# Mutational analysis of a nanobody designed against a DUF2087 protein

The target was a DUF2087 domain-containing protein from Oscillospiraceae. The site spanned its N-terminal segment, the face of one helix, and a second helix with its adjoining loop. The binder was a 125-residue nanobody with three binding loops, CDR1 to CDR3. All structures and binding outcomes described here were computed, not measured.

Target sequence: MTAPELSAQEKERILRGAVSSLSPLRLKVLPSKTAKKLVVLEAVAELFYPGETYTQAEVNARLEEIYPDPVTLRRDLVDFHFLCRTSDGARYWRPEPMQK

Starting nanobody: QVQLQESGGGLVQAGGSLRLSCAASGGTSSTLAYGWFRQAPGKEREFVAASIVILSRAYYADSVRGRFTISRDNAKNTVYLEMNSLKPEDTAVYYCAAAEDGAPRLDGVSSYAFWGQGTQVTVSS

Numbering is sequential along each chain, rather than by an antibody scheme, and residues belong to the nanobody unless assigned to the target. Each variant was built on, and compared with, the best design so far, termed the parent.

## 1. Position 99

Alanine 99, in CDR3, had no steady target contact and was mutated to leucine. The variant's predicted association with the target was favored over the parent's, and the mutation was carried forward.

Leu99 only grazed target Thr34, suggesting an indirect effect on loop placement. Thr28 and Tyr34 gained hydrogen bonds to target Met1 and Thr2, respectively, and Ile52 replaced Leu32 against target Leu38. Arg57 lost its hydrogen bond to target His81.

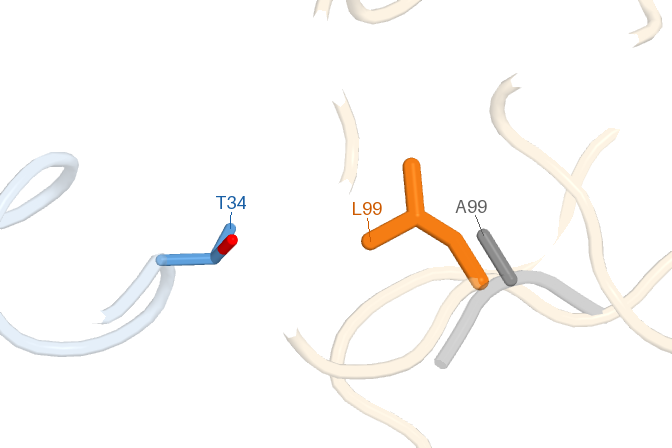
Alanine 99 to leucine near target Thr34, with the old side chain gray, the new one orange and target residues blue. These views use one predicted model apiece and draw its polar contacts as dashes; the description keeps to bonds found in a majority of the models.

## 2. Position 55

Leucine 55, in CDR2, lay against target Leu38, Glu42 and Phe82 and was mutated to valine. This appeared to impair predicted binding, and the parent was retained.

Val55 kept those partners and added target Val39, but Arg57 lost a salt bridge to target Glu42, and Ala103 a hydrogen bond to target Thr34. The shorter side chain may have seated the nanobody differently on this largely hydrophobic patch.

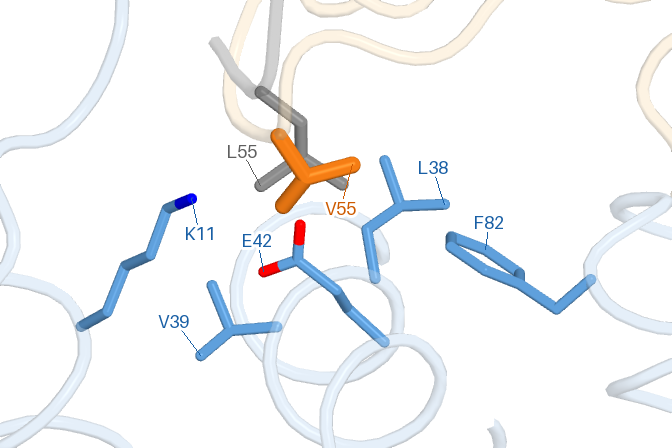
Leucine 55 to valine among target Leu38, Val39, Glu42 and Phe82.

## 3. Positions 31, 99 and 100

This variant combined threonine 31 to isoleucine, leucine 99 to alanine and glutamate 100 to aspartate. Thr31, in CDR1, had brushed target Thr2 and Ala3, and the two CDR3 residues target Thr34. Binding was expected to be weaker, so none was kept.

Positions 99 and 100 lost steady contact, and Arg57 traded its salt bridge for a hydrogen bond to target His81. Undoing Leu99 plausibly contributed, although the three effects were inseparable.

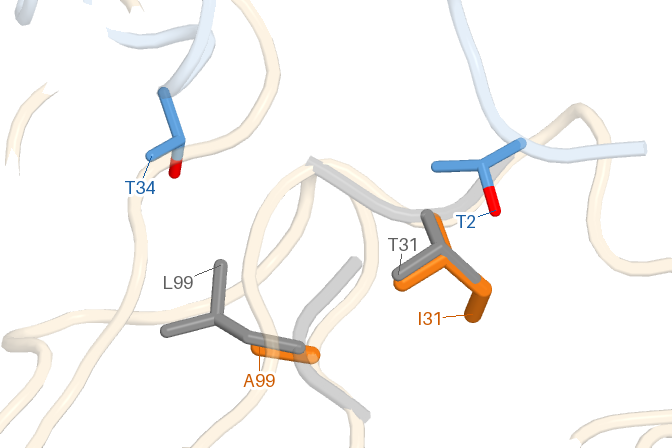
Threonine 31 to isoleucine and leucine 99 to alanine, with target Thr2 and Thr34.

## 4. Position 56

Serine 56, in CDR2, was mutated to asparagine; it had hydrogen-bonded to target Glu5 and touched target Lys100. The modelled interface was likely as good as that of the parent, which stayed in place.

Asn56 touched both residues without the hydrogen bond. New bonds from Ala58 and Asn77 to the target backbone may have compensated.

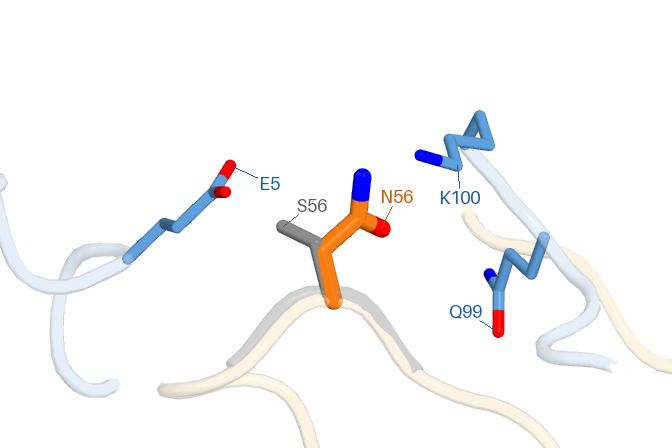
Serine 56 to asparagine beside target Glu5, Gln99 and Lys100.

## 5. Positions 53, 101 and 105

The mutations were valine 53 to arginine, aspartate 101 to glutamate and arginine 105 to glycine. Val53, in CDR2, had rested on target Thr2. In CDR3, Asp101 had hydrogen-bonded to target Thr34 and formed a salt bridge with target Lys33, while Arg105 formed one with target Asp79. Predicted binding deteriorated, and the variant was discarded.

Both salt bridges disappeared, as did the hydrogen bonds from Thr28 and Tyr34, and Arg53 made little contact. Lost charge pairing was a plausible cause, but no single mutation could be blamed.

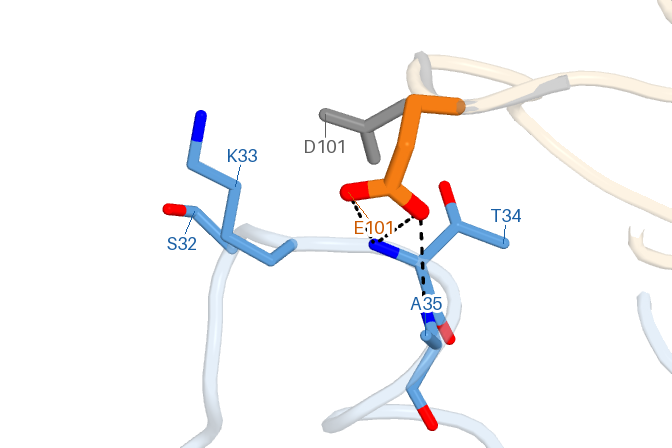
Aspartate 101 to glutamate beside target Lys33, Thr34 and Ala35.

## 6. Position 31

Threonine 31, in light contact with target Thr2 and Ala3, was mutated to tyrosine. Computed association was disfavored relative to the parent, which was retained.

The ring merely skimmed the target's N-terminus, while Thr28 and Tyr34 lost their hydrogen bonds there. Its bulk may have displaced that segment.

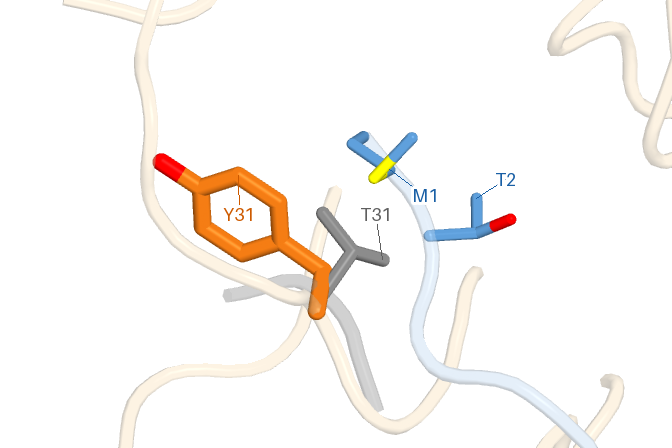
Threonine 31 to tyrosine near target Met1 and Thr2.

## 7. Position 104

Proline 104, in CDR3, grazed target Asp79 and Phe80 and was mutated to glycine. The change appeared to weaken modelled binding and was dropped.

Gly104 made the same faint contacts, but the Ala103 hydrogen bond and Arg105 salt bridge were lost. Proline restricts the backbone, so it had probably held these neighbors in position.

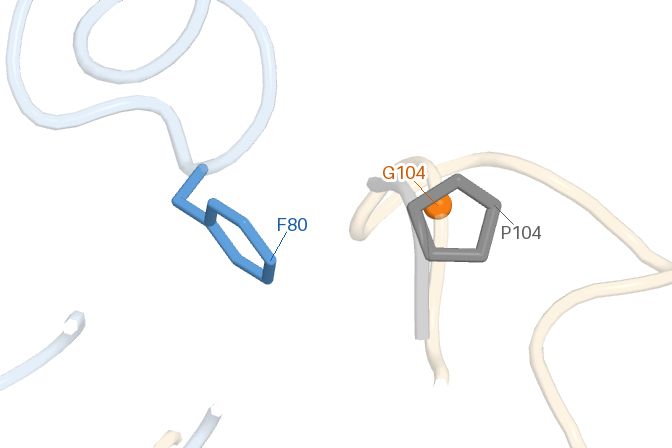
Proline 104 to glycine near target Phe80.

## 8. Position 103

Alanine 103, whose backbone hydrogen-bonded to target Thr34, was mutated to asparagine. There was reason to expect far weaker binding, and the parent stood.

Asn103 lost that bond and only brushed target Phe80, while Asp101 left target Lys33. This turn of CDR3 seemingly approached the target too closely to accommodate a larger polar side chain.

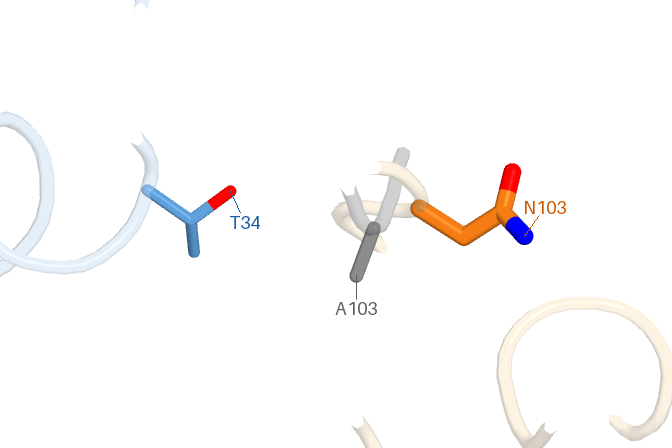
Alanine 103 to asparagine near target Thr34.

## 9. Positions 31, 32 and 57

Mutation of threonine 31 to isoleucine accompanied leucine 32 to isoleucine and arginine 57 to tyrosine. Thr31 had skimmed the target's N-terminus, and Leu32 had packed against target Thr34 and Ala35. Arg57, in CDR2, had paired with target Glu42 while lying near the like-charged target Arg94. The predicted interface was much worse, and the variant was rejected.

No reliable bound arrangement emerged, so contacts could not explain the result or apportion it among the mutations.

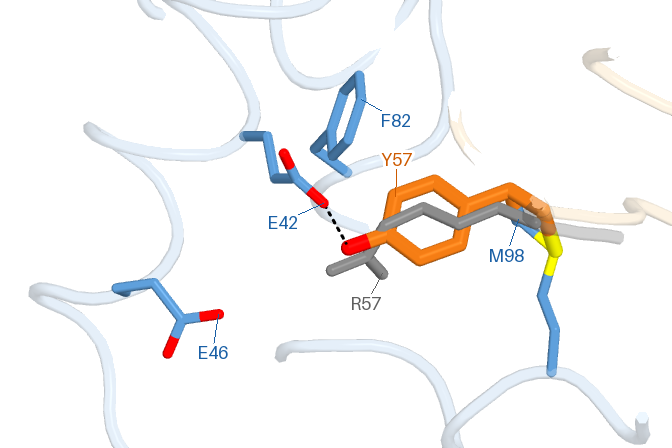
Arginine 57 to tyrosine, with target Glu42, Glu46, Phe82 and Met98.

## 10. Positions 32, 34 and 107

This variant carried leucine 32 to glycine, tyrosine 34 to glycine and aspartate 107 to tyrosine. In CDR1, Leu32 had contacted target Thr34 and Ala35, and Tyr34 had hydrogen-bonded to target Thr2; Asp107, in CDR3, had hydrogen-bonded to target His81. Computed binding deteriorated sharply, and the parent was kept.

The nanobody shifted, bringing Thr31 onto the target surface that Leu32 had covered. Gly34 made no steady contact, and Tyr107 touched target His81 without a hydrogen bond. Removing two large side chains may have undermined CDR1, although Tyr107 could also have contributed.

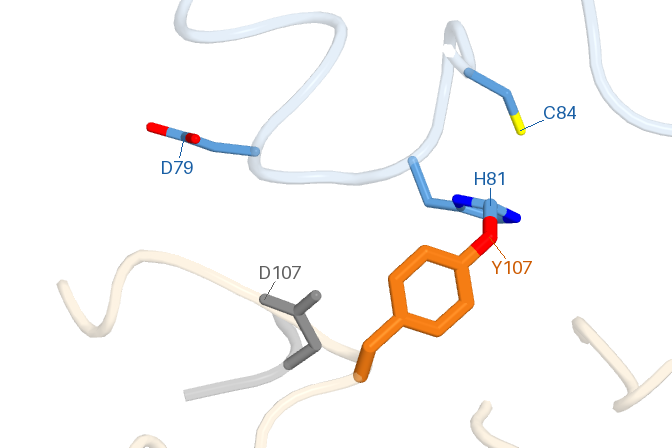
Aspartate 107 to tyrosine beside target Asp79, His81 and Cys84.

## 11. Position 58

Alanine 58, in CDR2, lightly touched target Met98 and Gln99 and was mutated to phenylalanine. Predicted association was on par with that of the parent, which remained unchanged.

The ring made equally faint contacts, although framework Arg65 now reached target Met98. This edge of the site apparently offered room but little burial.

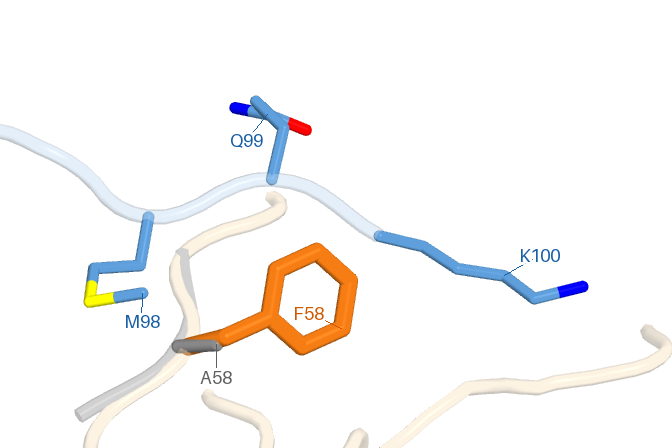
Alanine 58 to phenylalanine near target Met98, Gln99 and Lys100.

## 12. Position 54

Isoleucine 54, in CDR2, was mutated to methionine. It had packed against target Leu6, Ala35 and Leu38, with a backbone hydrogen bond to the first. The mutation appeared to impair computed binding and was not kept.

Met54 preserved the bond but lost target Leu38, suggesting that a flexible, unbranched chain filled this hydrophobic recess less well.

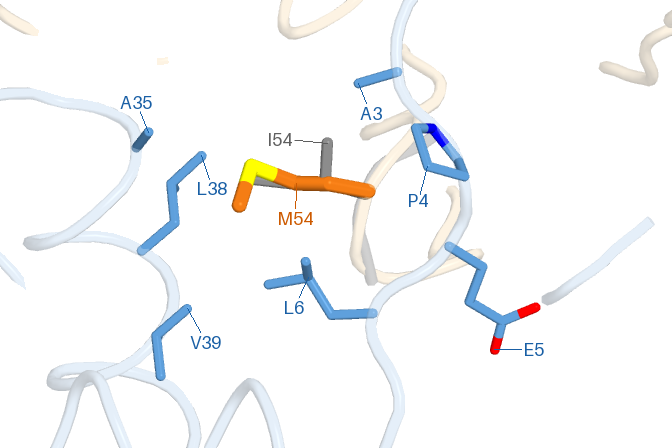
Isoleucine 54 to methionine among target Leu6, Ala35 and Leu38.

## 13. Position 105

Arginine 105, the salt-bridge partner of target Asp79, was mutated to lysine. Binding was expected to be neither stronger nor weaker, and arginine was retained.

Lys105 still lay against target Asp79, without the salt bridge. A long, positive side chain near the acid may have sufficed.

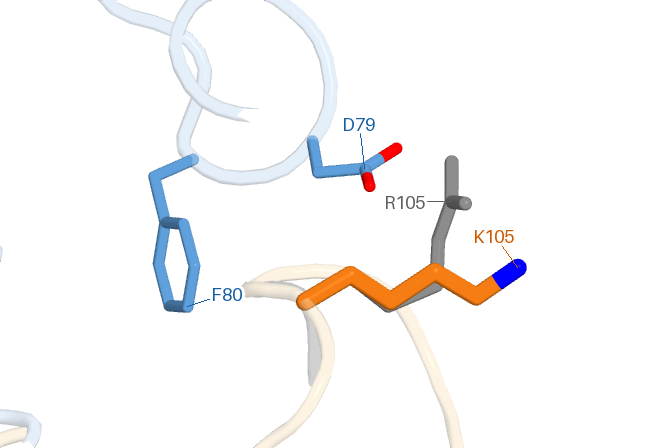
Arginine 105 to lysine beside target Asp79 and Phe80.

## 14. Positions 56, 58 and 102

Mutations of serine 56 to asparagine and alanine 58 to phenylalanine were combined with glycine 102 to lysine. Ser56 had hydrogen-bonded to target Glu5, Ala58 had grazed the target's C-terminal tail, and the Gly102 backbone had hydrogen-bonded to target Thr34. The modelled interface was likely better, and this variant became the parent.

Asn56 touched target Glu5, Phe58 now packed against target Gln99 and Lys100, and Lys102 kept the backbone bond. Since the first two mutations had been neutral individually, the gain could have reflected Lys102 or the combination.

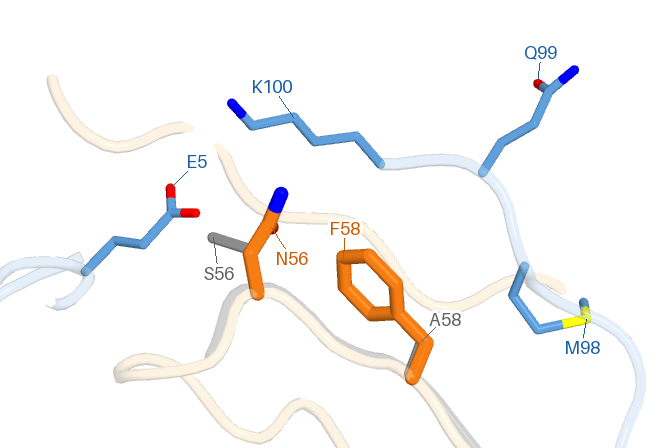
Serine 56 to asparagine and alanine 58 to phenylalanine, with target Glu5, Gln99 and Lys100.

## 15. Position 54

Isoleucine 54, still against target Leu6, Ala35 and Leu38, was mutated to leucine. Predicted binding deteriorated, so isoleucine stayed.

Like methionine, leucine kept the backbone bond but lost target Leu38. Hydrophobicity alone thus seemed insufficient; isoleucine's branch next to the backbone probably supplied the fit.

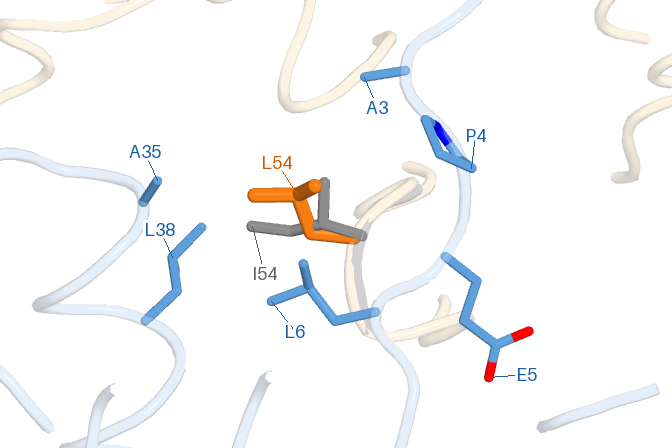
Isoleucine 54 to leucine among target Leu6, Ala35 and Leu38.

## 16. Position 59

Tyrosine 59, in CDR2, rested on target His81 and was mutated to valine. Computed association was strongly favored over the parent's, and the mutation was adopted.

Val59 kept that contact. Arg57 left target Glu42 and the like-charged target Arg94, and hydrogen-bonded to the backbone of target His81. Removing the ring may have allowed a closer fit, since a similar Arg57 exchange had not rescued variant 3.

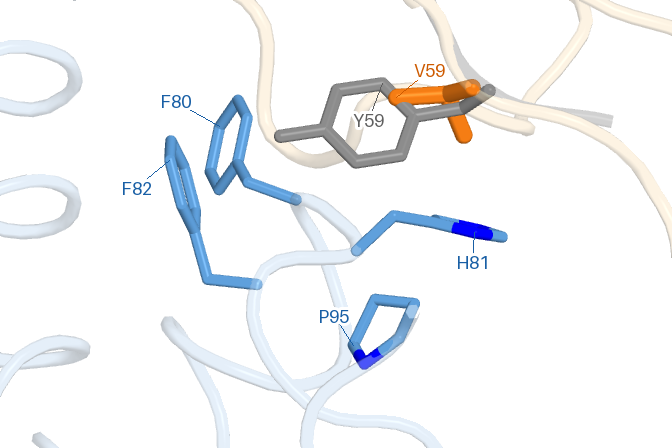
Tyrosine 59 to valine near target Phe80, His81, Phe82 and Pro95.

## The resulting design and the target's preferences

Variant 16 was the best design overall, with a confidently modelled interface and far better predicted binding than the starting nanobody. It had acquired Asn56, Phe58, Val59, Leu99 and Lys102.

Final nanobody: QVQLQESGGGLVQAGGSLRLSCAASGGTSSTLAYGWFRQAPGKEREFVAASIVILNRFVYADSVRGRFTISRDNAKNTVYLEMNSLKPEDTAVYYCAALEDKAPRLDGVSSYAFWGQGTQVTVSS

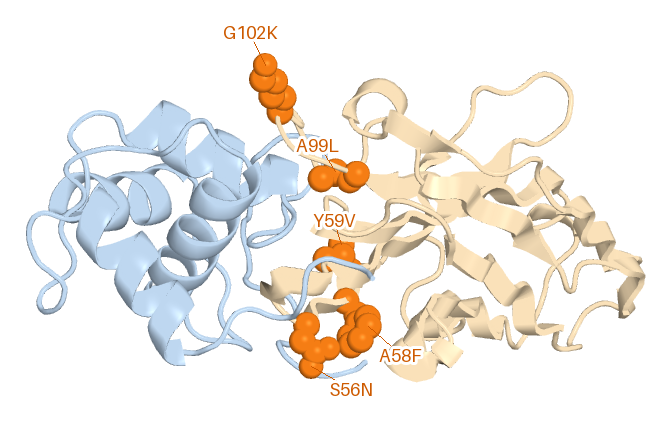
The final complex, with the target pale blue, the nanobody pale orange and side chains differing from the start as orange spheres.

The predictions favored precisely shaped hydrophobic residues against the target helix bearing Ala35 and Leu38, namely Ile54 and Leu55, with Leu32 alongside. Near target Thr34, they favored hydrogen bonds from Asp101 and the backbone at 102 and 103, supported by a small Ala103, a rigid Pro104 and leucine at 99. Target Asp79 was suited by a positive residue at 105, and target His81 by a compact Val59 with hydrogen bonds from Arg57 and Asp107. Thr28 and Ser29 held the target's N-terminus, while positions 56 and 58 tolerated change.

The predictions argued against aromatic bulk at 31 or 59, asparagine at 103, glycine at 104, and even conservative replacements at 54 and 55.